# Minibinder mutations against YceD

The target was the large ribosomal RNA subunit accumulation protein YceD from Betaproteobacteria.

Target sequence: MSQEGSTPVVIADPIRFARDARVLRGQVAVGRLGRLADQLFDASGSVAWELTGQAGEDRKPRLLLAANGTLRLRCQRCLGGLDWPLALSSRLLLVPVGQEIPEEELEDDEQDAIEAAADMDVVALLEDEILLALPIAPRHDECDVPRPEGGDSKKSPFAVLAGLKAGAGPR

Starting binder sequence: QHRRFYSKRVSRKLEQDFGEFGEQIGEFLEFVEEIEERNRRRNREYDYYYNEENYRIIIAFLQLLIPRFIQIIKLIEILFSRNPQ

Modelled complex:
């Protein structure tokens, strides 16, 4: 039985979650990831996620967030739907509230540090990590600038732009 | 939502995305300048049909750029966590 997608998944004590090596798994409809809406072609599909607590060899509490799915992005060349495979794996160092982080931890390219506030919202964290993973200007490997459909409209903004960009000719 | 300390990963992503977004802005501004220069050369006194096409082109560029601008803002919010004062 799946959990309701609109209900927050909350971790009361993230550091304890990490030290206990707990694992949570879930699935969220893309339409429920509201902070992604402006970047989507449509809100179809779902994202499968897994959050794993880890104390690590250095005994520092961490969360490992994995997410997989397919997002429908808008191609910045043809404006059509682009099936973008989401496959992310993020390693997050948990810092107790009120503590500073040593500069050497900030220099680590393989993890980020986040504050371990109580009642951590897992779906909000997932949104953050997806936003960091999204390409700013996604494009199909091969596609064309949109063309006017039949004779319906020569007022397509991209048809006019294609004429301006390609034409060194008529003035 | 979650306070995230500065990291090289986030900084690198921001630099890359800001650079790509900046290129899009430069193309838009150059396009607007071409439209303005063309209008001045033709000495047009608000040819409605021609001006309507130009405005539709500008609107199309804005529709492409606004979501990218919003995406940059969301990355900045992630970098600095909750919007502290």
């Amino acid at each position: 039985m799946s959990q309701e997608g609109s209900t927050p998944v909350v971790i009361a004590d993230p550091i304890r979650f990490a030290r206990d090596a707990r694992v949570l798994r879930g699935q969220v409809a893309v339409g429920r990831l509201g902070r992604l809406a402006d970047q989507l072609f449509d809100a179809s599909g779902s994202v499968a996620w897994e959050l794993t607590g880890q104390a690590g060899e250095d005994r520092k509490p961490r969360l490992l967030l994995a997410a997989n799915g397919t997002l429908r992005l808008r191609c910045q060349r043809c404006l059509g739907g682009l099936d973008w495979p989401l496959a992310l794996s993020s390693r997050l160092l948990l810092v107790p509230v009120g503590q500073e982080i040593p500069e050497e931890e900030l220099e680590d390219d393989e993890q980020d540090a986040i504050e371990a506030a109580a009642d951590m919202d897992v779906v909000a964290l997932l949104e953050d990590e997806i936003l960091l993973a999204l390409p700013i200007a996604p494009r199909h490997d091969e596609c064309d600038v949109p063309r006017p459909e039949g004779g319906d409209s020569k007022k397509s903004p991209f048809a006019v732009l294609a004429g301006l960009k390609a034409g060194a000719g008529p003035r | 939502q979650h306070r995230r300390f500065y990291s090289k990963r986030v900084s690198r992503k921001l630099e890359q995305d800001f650079g790509e977004f900046g290129e899009q802005i430069g193309e838009f501004l150059e396009f607007v300048e071409e439209i303005e220069e063309r209008n001045r050369r033709r000495n047009r006194e608000y040819d409605y049909y021609y001006n309507e096409e130009n405005y539709r082109i500008i609107i199309a560029f804005l529709q492409l750029l606004i979501p990218r601008f919003i995406q940059i803002i969301k990355l900045i919010e992630i970098l600095f966590s909750r919007n502290p004062q």

All structures and binding outcomes here were computed, and none was measured.

## 1. Positions 13 and 57

Binder lysine 13 was mutated to tryptophan and isoleucine 57 to methionine. Lys13 had hydrogen-bonded to the backbone of target Leu134, while Ile57 had no steady contact.

The predicted grip loosened greatly, and the starting design remained the parent. The variant could not be placed reliably on the target. Replacing a flexible hydrogen-bond donor with a bulky ring may have been responsible, but neither mutation was tested alone.

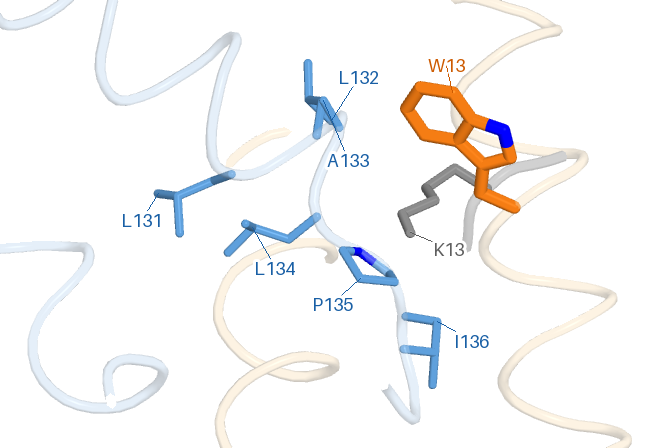
Lysine 13 to tryptophan near target Leu134, with the old side chain gray, the new one orange and target residues blue. Here and below, any dashes link polar atoms that lie close in one sampled model; some don't hold up in repeat predictions, and the text doesn't count them.

## 2. Positions 64 and 68

Leucine 64 became asparagine and arginine 68 serine. Leu64 had rested on target Leu79; Arg68 had hydrogen-bonded to target Gln76 and touched Ile136.

The pair appeared inconsequential for predicted binding and was not kept. Ser68 still touched Ile136, and Asn64 now bonded to Gln76, perhaps compensating for the arginine.

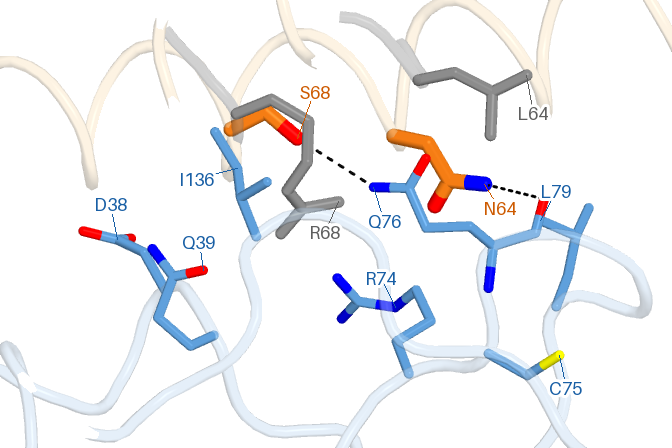
Leucine 64 to asparagine and arginine 68 to serine, with target Gln76, Leu79 and Ile136.

## 3. Positions 24 and 75

Glutamine 24 became leucine and leucine 75 methionine. Gln24 had grazed target Ala137, and Leu75 had lain against target Leu132.

Here the mutations raised predicted binding, giving a new parent. Leu24 packed against Ala137, a plausible nonpolar match, while Met75 stayed on Leu132. The binder also shifted, its Glu27 forming a salt bridge with target Arg139, so the gain had several possible sources.

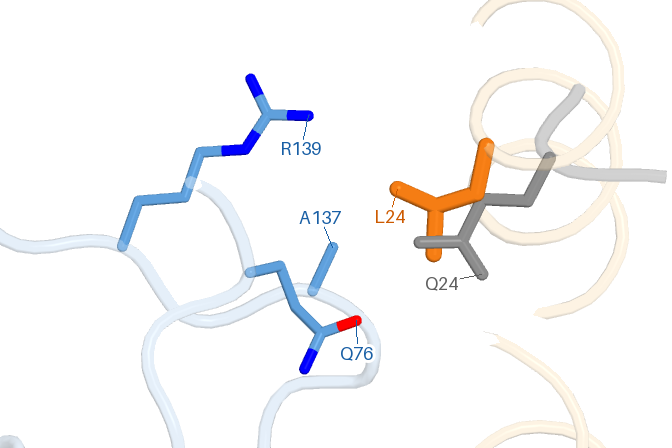
Glutamine 24 to leucine beside target Gln76, Ala137 and Arg139.

## 4. Positions 7 and 64

Serine 7 became glutamine and leucine 64 asparagine. Ser7 had hydrogen-bonded to target Asp112, while Leu64 had contacted target Leu79 and Phe158.

Benchmarked against the parent, this variant ranked higher for predicted binding and replaced it. Gln7 had no steady partner, and Asn64 retained only Leu79, which did not explain the gain. A shift that brought binder Tyr6 onto target Asp112 and Ile114 may have helped.

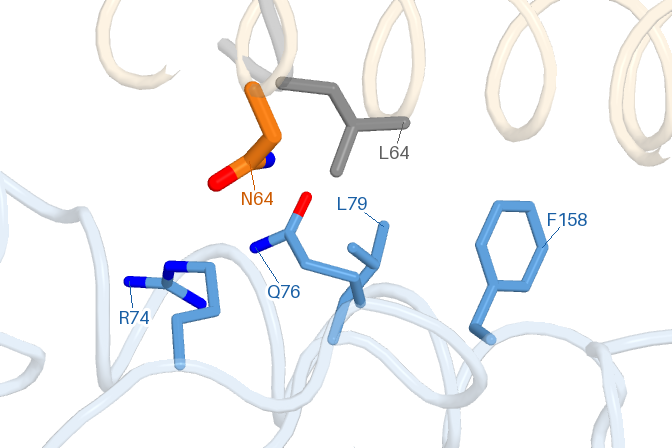
Leucine 64 to asparagine near target Gln76, Leu79 and Phe158.

## 5. Positions 1, 10, 61 and 71

Glutamine 1 became asparagine, valine 10 isoleucine, phenylalanine 61 arginine and glutamine 71 leucine. Gln1 had lacked steady contacts, while Val10 and Phe61 had brushed target Leu132 and Leu79, respectively. Gln71 had touched target Gln39 and Ile136 and bonded to the Leu134 and Pro135 backbone.

The modelled grip tightened, and all four were carried forward. Asn1 stayed free, Ile10 packed against target Asp112 and Leu132, and Arg61 lay on Leu79 while bonding to the target's Arg77 backbone. Leu71 traded hydrogen bonds for added packing on target Leu131 and Leu134, probably suiting this hydrophobic patch. As the pose shifted, binder Gln7 also bonded to the backbone of target Ala113. No single mutation could be credited.

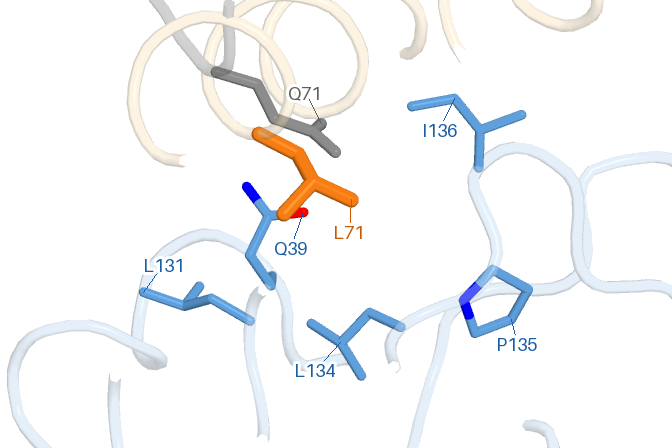
Glutamine 71 to leucine among target Gln39, Leu131, Leu134 and Ile136.

## 6. Positions 7 and 71

Glutamine 7 became lysine and leucine 71 glutamine. Gln7 had nestled among target Ile101, Leu106, Asp112 and Ala113; Leu71 had covered the patch around target Leu131.

The pair appeared detrimental to predicted binding and was dropped. Lys7 found no steady partner, and Gln71 regained its backbone bonds but lost packing on Leu131 and Leu134. Nonpolar contact may have been worth more than those bonds, although Lys7 could also explain the loss.

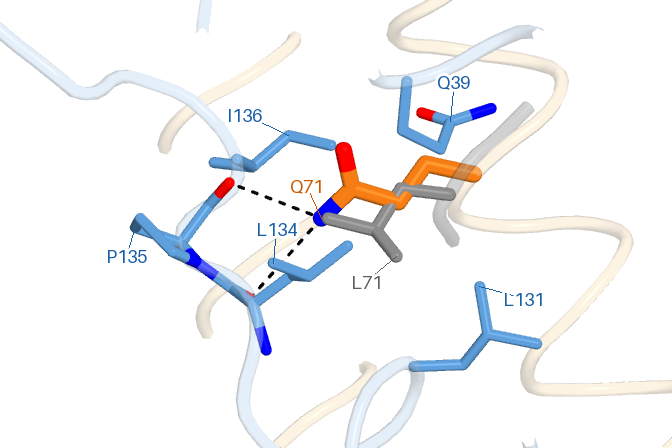
Leucine 71 to glutamine near target Leu131, Leu134, Pro135 and Ile136.

## 7. Positions 33, 47, 61 and 71

Glutamate 33 became arginine, aspartate 47 glutamate, arginine 61 isoleucine and leucine 71 glutamate. The first two had lacked steady contacts; Arg61 had bonded to target Arg77, and Leu71 had occupied the hydrophobic patch.

Here the mutations sharply lowered computed binding, so the parent stayed. Ile61 kept target Leu79 but lost the hydrogen bond, and Glu71 merely grazed target Gln39. Burying a carboxylate is costly, which may explain its withdrawal from the patch.

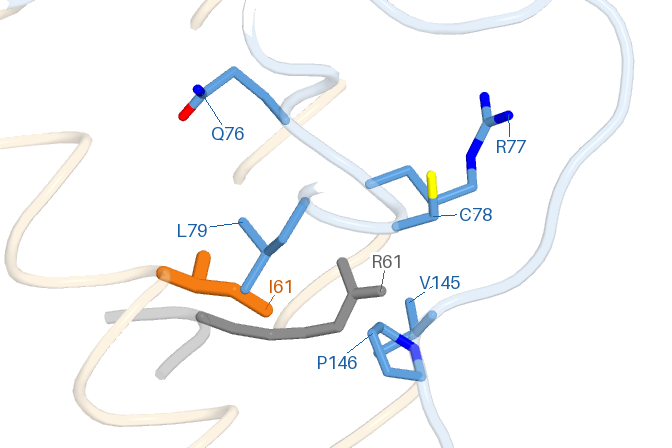
Arginine 61 to isoleucine beside target Arg77 and Leu79.

## 8. Positions 8, 24, 53 and 59

Lysine 8 became tryptophan, leucine 24 phenylalanine, glutamate 53 isoleucine and isoleucine 59 methionine. Lys8 had lain against target Glu107 and Asp109, with a backbone bond to Leu106. Leu24 had touched target Ala137, Glu53 target Pro148, and Ile59 nothing steadily.

The variant ranked far below the parent for predicted binding and was discarded. Phe24 added target Gln76 and Ile53 kept Pro148, but Trp8 lost its contacts. The acidic target loop probably suited lysine better, though this was not isolated.

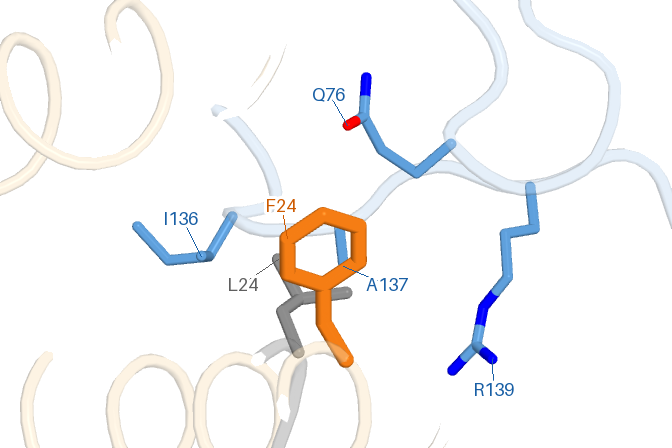
Leucine 24 to phenylalanine near target Gln76 and Ala137.

## 9. Positions 43 and 57

Asparagine 43, in a loop without steady target contact, became glycine. Isoleucine 57, resting on target Pro148, became leucine.

The predicted grip neither tightened nor loosened, and the parent was retained. Leu57 spread across target Pro146, Arg147 and Pro148, suggesting that either aliphatic shape fitted.

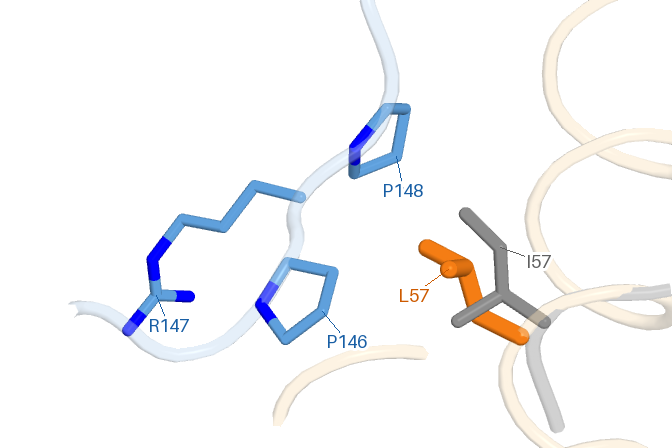
Isoleucine 57 to leucine along target Pro146, Arg147 and Pro148.

## 10. Positions 4, 21, 31 and 49

Arginine 4 became leucine, phenylalanine 21 leucine, phenylalanine 31 tyrosine and tyrosine 49 glutamate. Phe21 had brushed target Ile136 and Phe31 had packed against target Val145; the others had no steady partners.

The set appeared inconsequential for modelled binding and was not adopted. Tyr31 added a bond to the target's Pro146 backbone, while binder Gln7 lost its bond to target Ala113 as the pose moved. These changes may have offset each other.

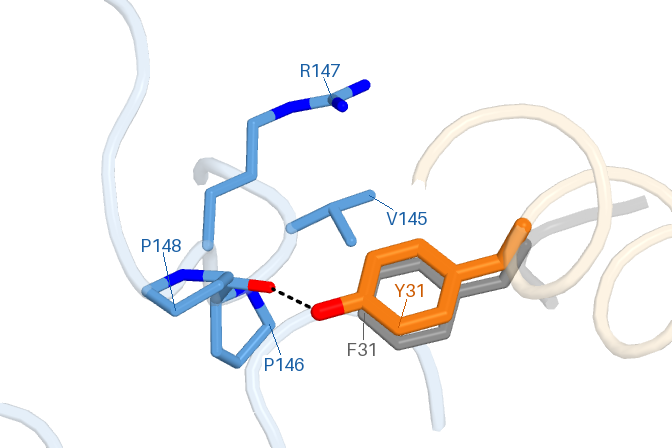
Phenylalanine 31 to tyrosine near target Val145 and Pro146, with the old binder laid onto the new pose.

## 11. Positions 43 and 81

Asparagine 43 became glycine and serine 81 arginine. Neither had steadily touched the target.

Here the mutations kept predicted binding steady, leaving the parent in place. Arg81 formed a salt bridge with target Asp128 but approached target Arg35, so repulsion may have cancelled the attraction.

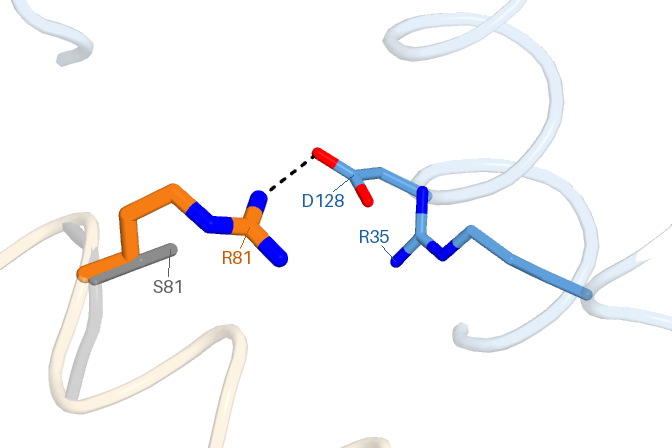
Serine 81 to arginine near target Arg35 and Asp128.

## 12. Positions 55 and 61

Tyrosine 55, without steady contacts, became arginine. Arginine 61, bonded to the target's Arg77 backbone, became phenylalanine.

Compared with the parent, the variant ranked lower for predicted binding and was set aside. Arg55 remained unengaged, while Phe61 packed against target Leu79 and Phe158 without the hydrogen bond. Together with variant 7, this suggested that packing could not replace that bond, although other mutations accompanied both.

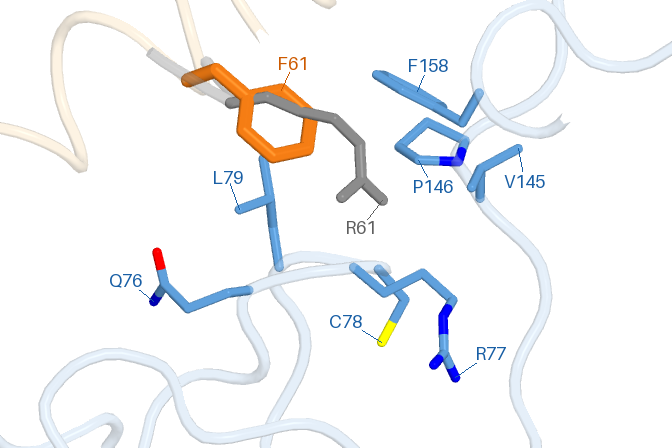
Arginine 61 to phenylalanine near target Arg77, Leu79 and Phe158.

## 13. Positions 44 and 53

Arginine 44, with no steady partner, became leucine. Glutamate 53, lying against target Pro148, became glutamine.

The computed grip was essentially unchanged, and neither was kept. Gln53 only skimmed Pro148, and binder Gln7 lost target Ala113, suggesting that neither contact was essential.

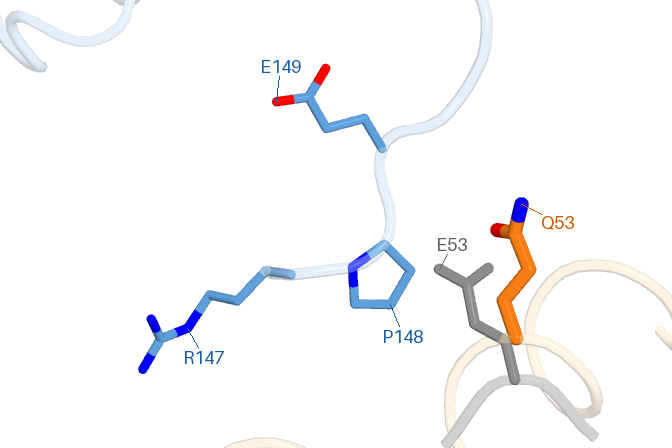
Glutamate 53 to glutamine beside target Pro148.

## 14. Positions 31 and 75

Phenylalanine 31 became methionine and methionine 75 serine. They had packed against target Val145 and Leu132, respectively.

The pair appeared neutral for predicted binding, and the parent stood. Both new residues only brushed the target, so bulk here seemed dispensable. New hydrogen bonds elsewhere, including binder Tyr6 to target Glu107, may have compensated.

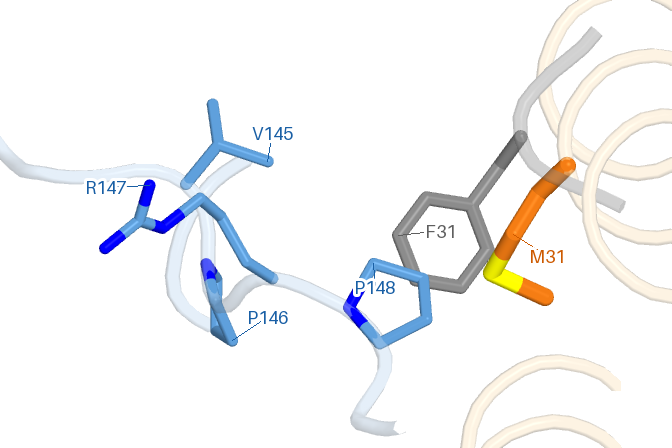
Phenylalanine 31 to methionine near target Val145 and Pro148.

## 15. Positions 12, 50, 53 and 78

Arginine 12 became proline, tyrosine 50 leucine, glutamate 53 leucine and isoleucine 78 valine. Arg12 had formed a salt bridge with target Asp109. Tyr50 had touched target Phe158, Glu53 target Pro148, and Ile78 target Asp128, Leu131 and Leu132.

Here the mutations greatly lowered predicted binding and were rejected. Pro12 and Leu50 lost their partners, Leu53 only grazed Pro148, and the shorter Val78 lost Leu131. Proline may also have distorted the first helix, but the causes could not be separated.

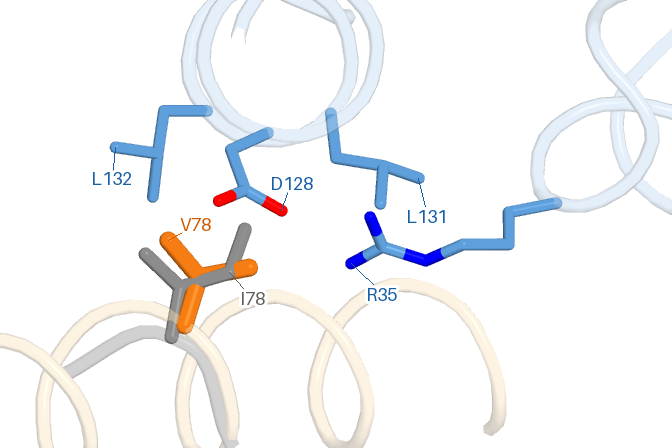
Isoleucine 78 to valine near target Asp128, Leu131 and Leu132.

## What the predictions favored

Variant 5 was the best overall, with far stronger predicted binding than the start and a confidently modelled interface. It carried the mutations of variants 3, 4 and 5.

Final binder sequence: NHRRFYQKRISRKLEQDFGEFGELIGEFLEFVEEIEERNRRRNREYDYYYNEENYRIIIARLQNLIPRFILIIKMIEILFSRNPQ

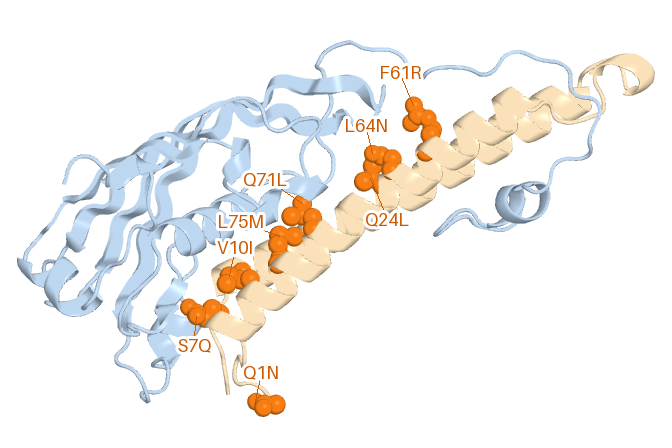
The final complex, with the target pale blue, the binder pale orange and side chains differing from the start as orange spheres.

Since mutations always came in groups, preferences at single positions remained inferences. The predictions favored aliphatic binder residues on the target's hydrophobic stretch from Leu131 to Ala137: Ile10, Leu24, Ile78 and especially Leu71. They also favored Arg61, which could both pack on target Leu79 and donate a hydrogen bond to the Arg77 backbone. Binder Lys8, Arg9, Arg12 and Arg82 complemented the acidic target surface around Asp109, Asp112 and Glu129, while binder Lys13 bonded to the target's Leu134 backbone.

The models tolerated substitutions at binder positions 31, 43, 44 and 75. They disfavored variants with a polar or charged residue replacing Leu71, a nonpolar one replacing Arg61, lysine at 7, tryptophan at 8 or 13, or proline at 12.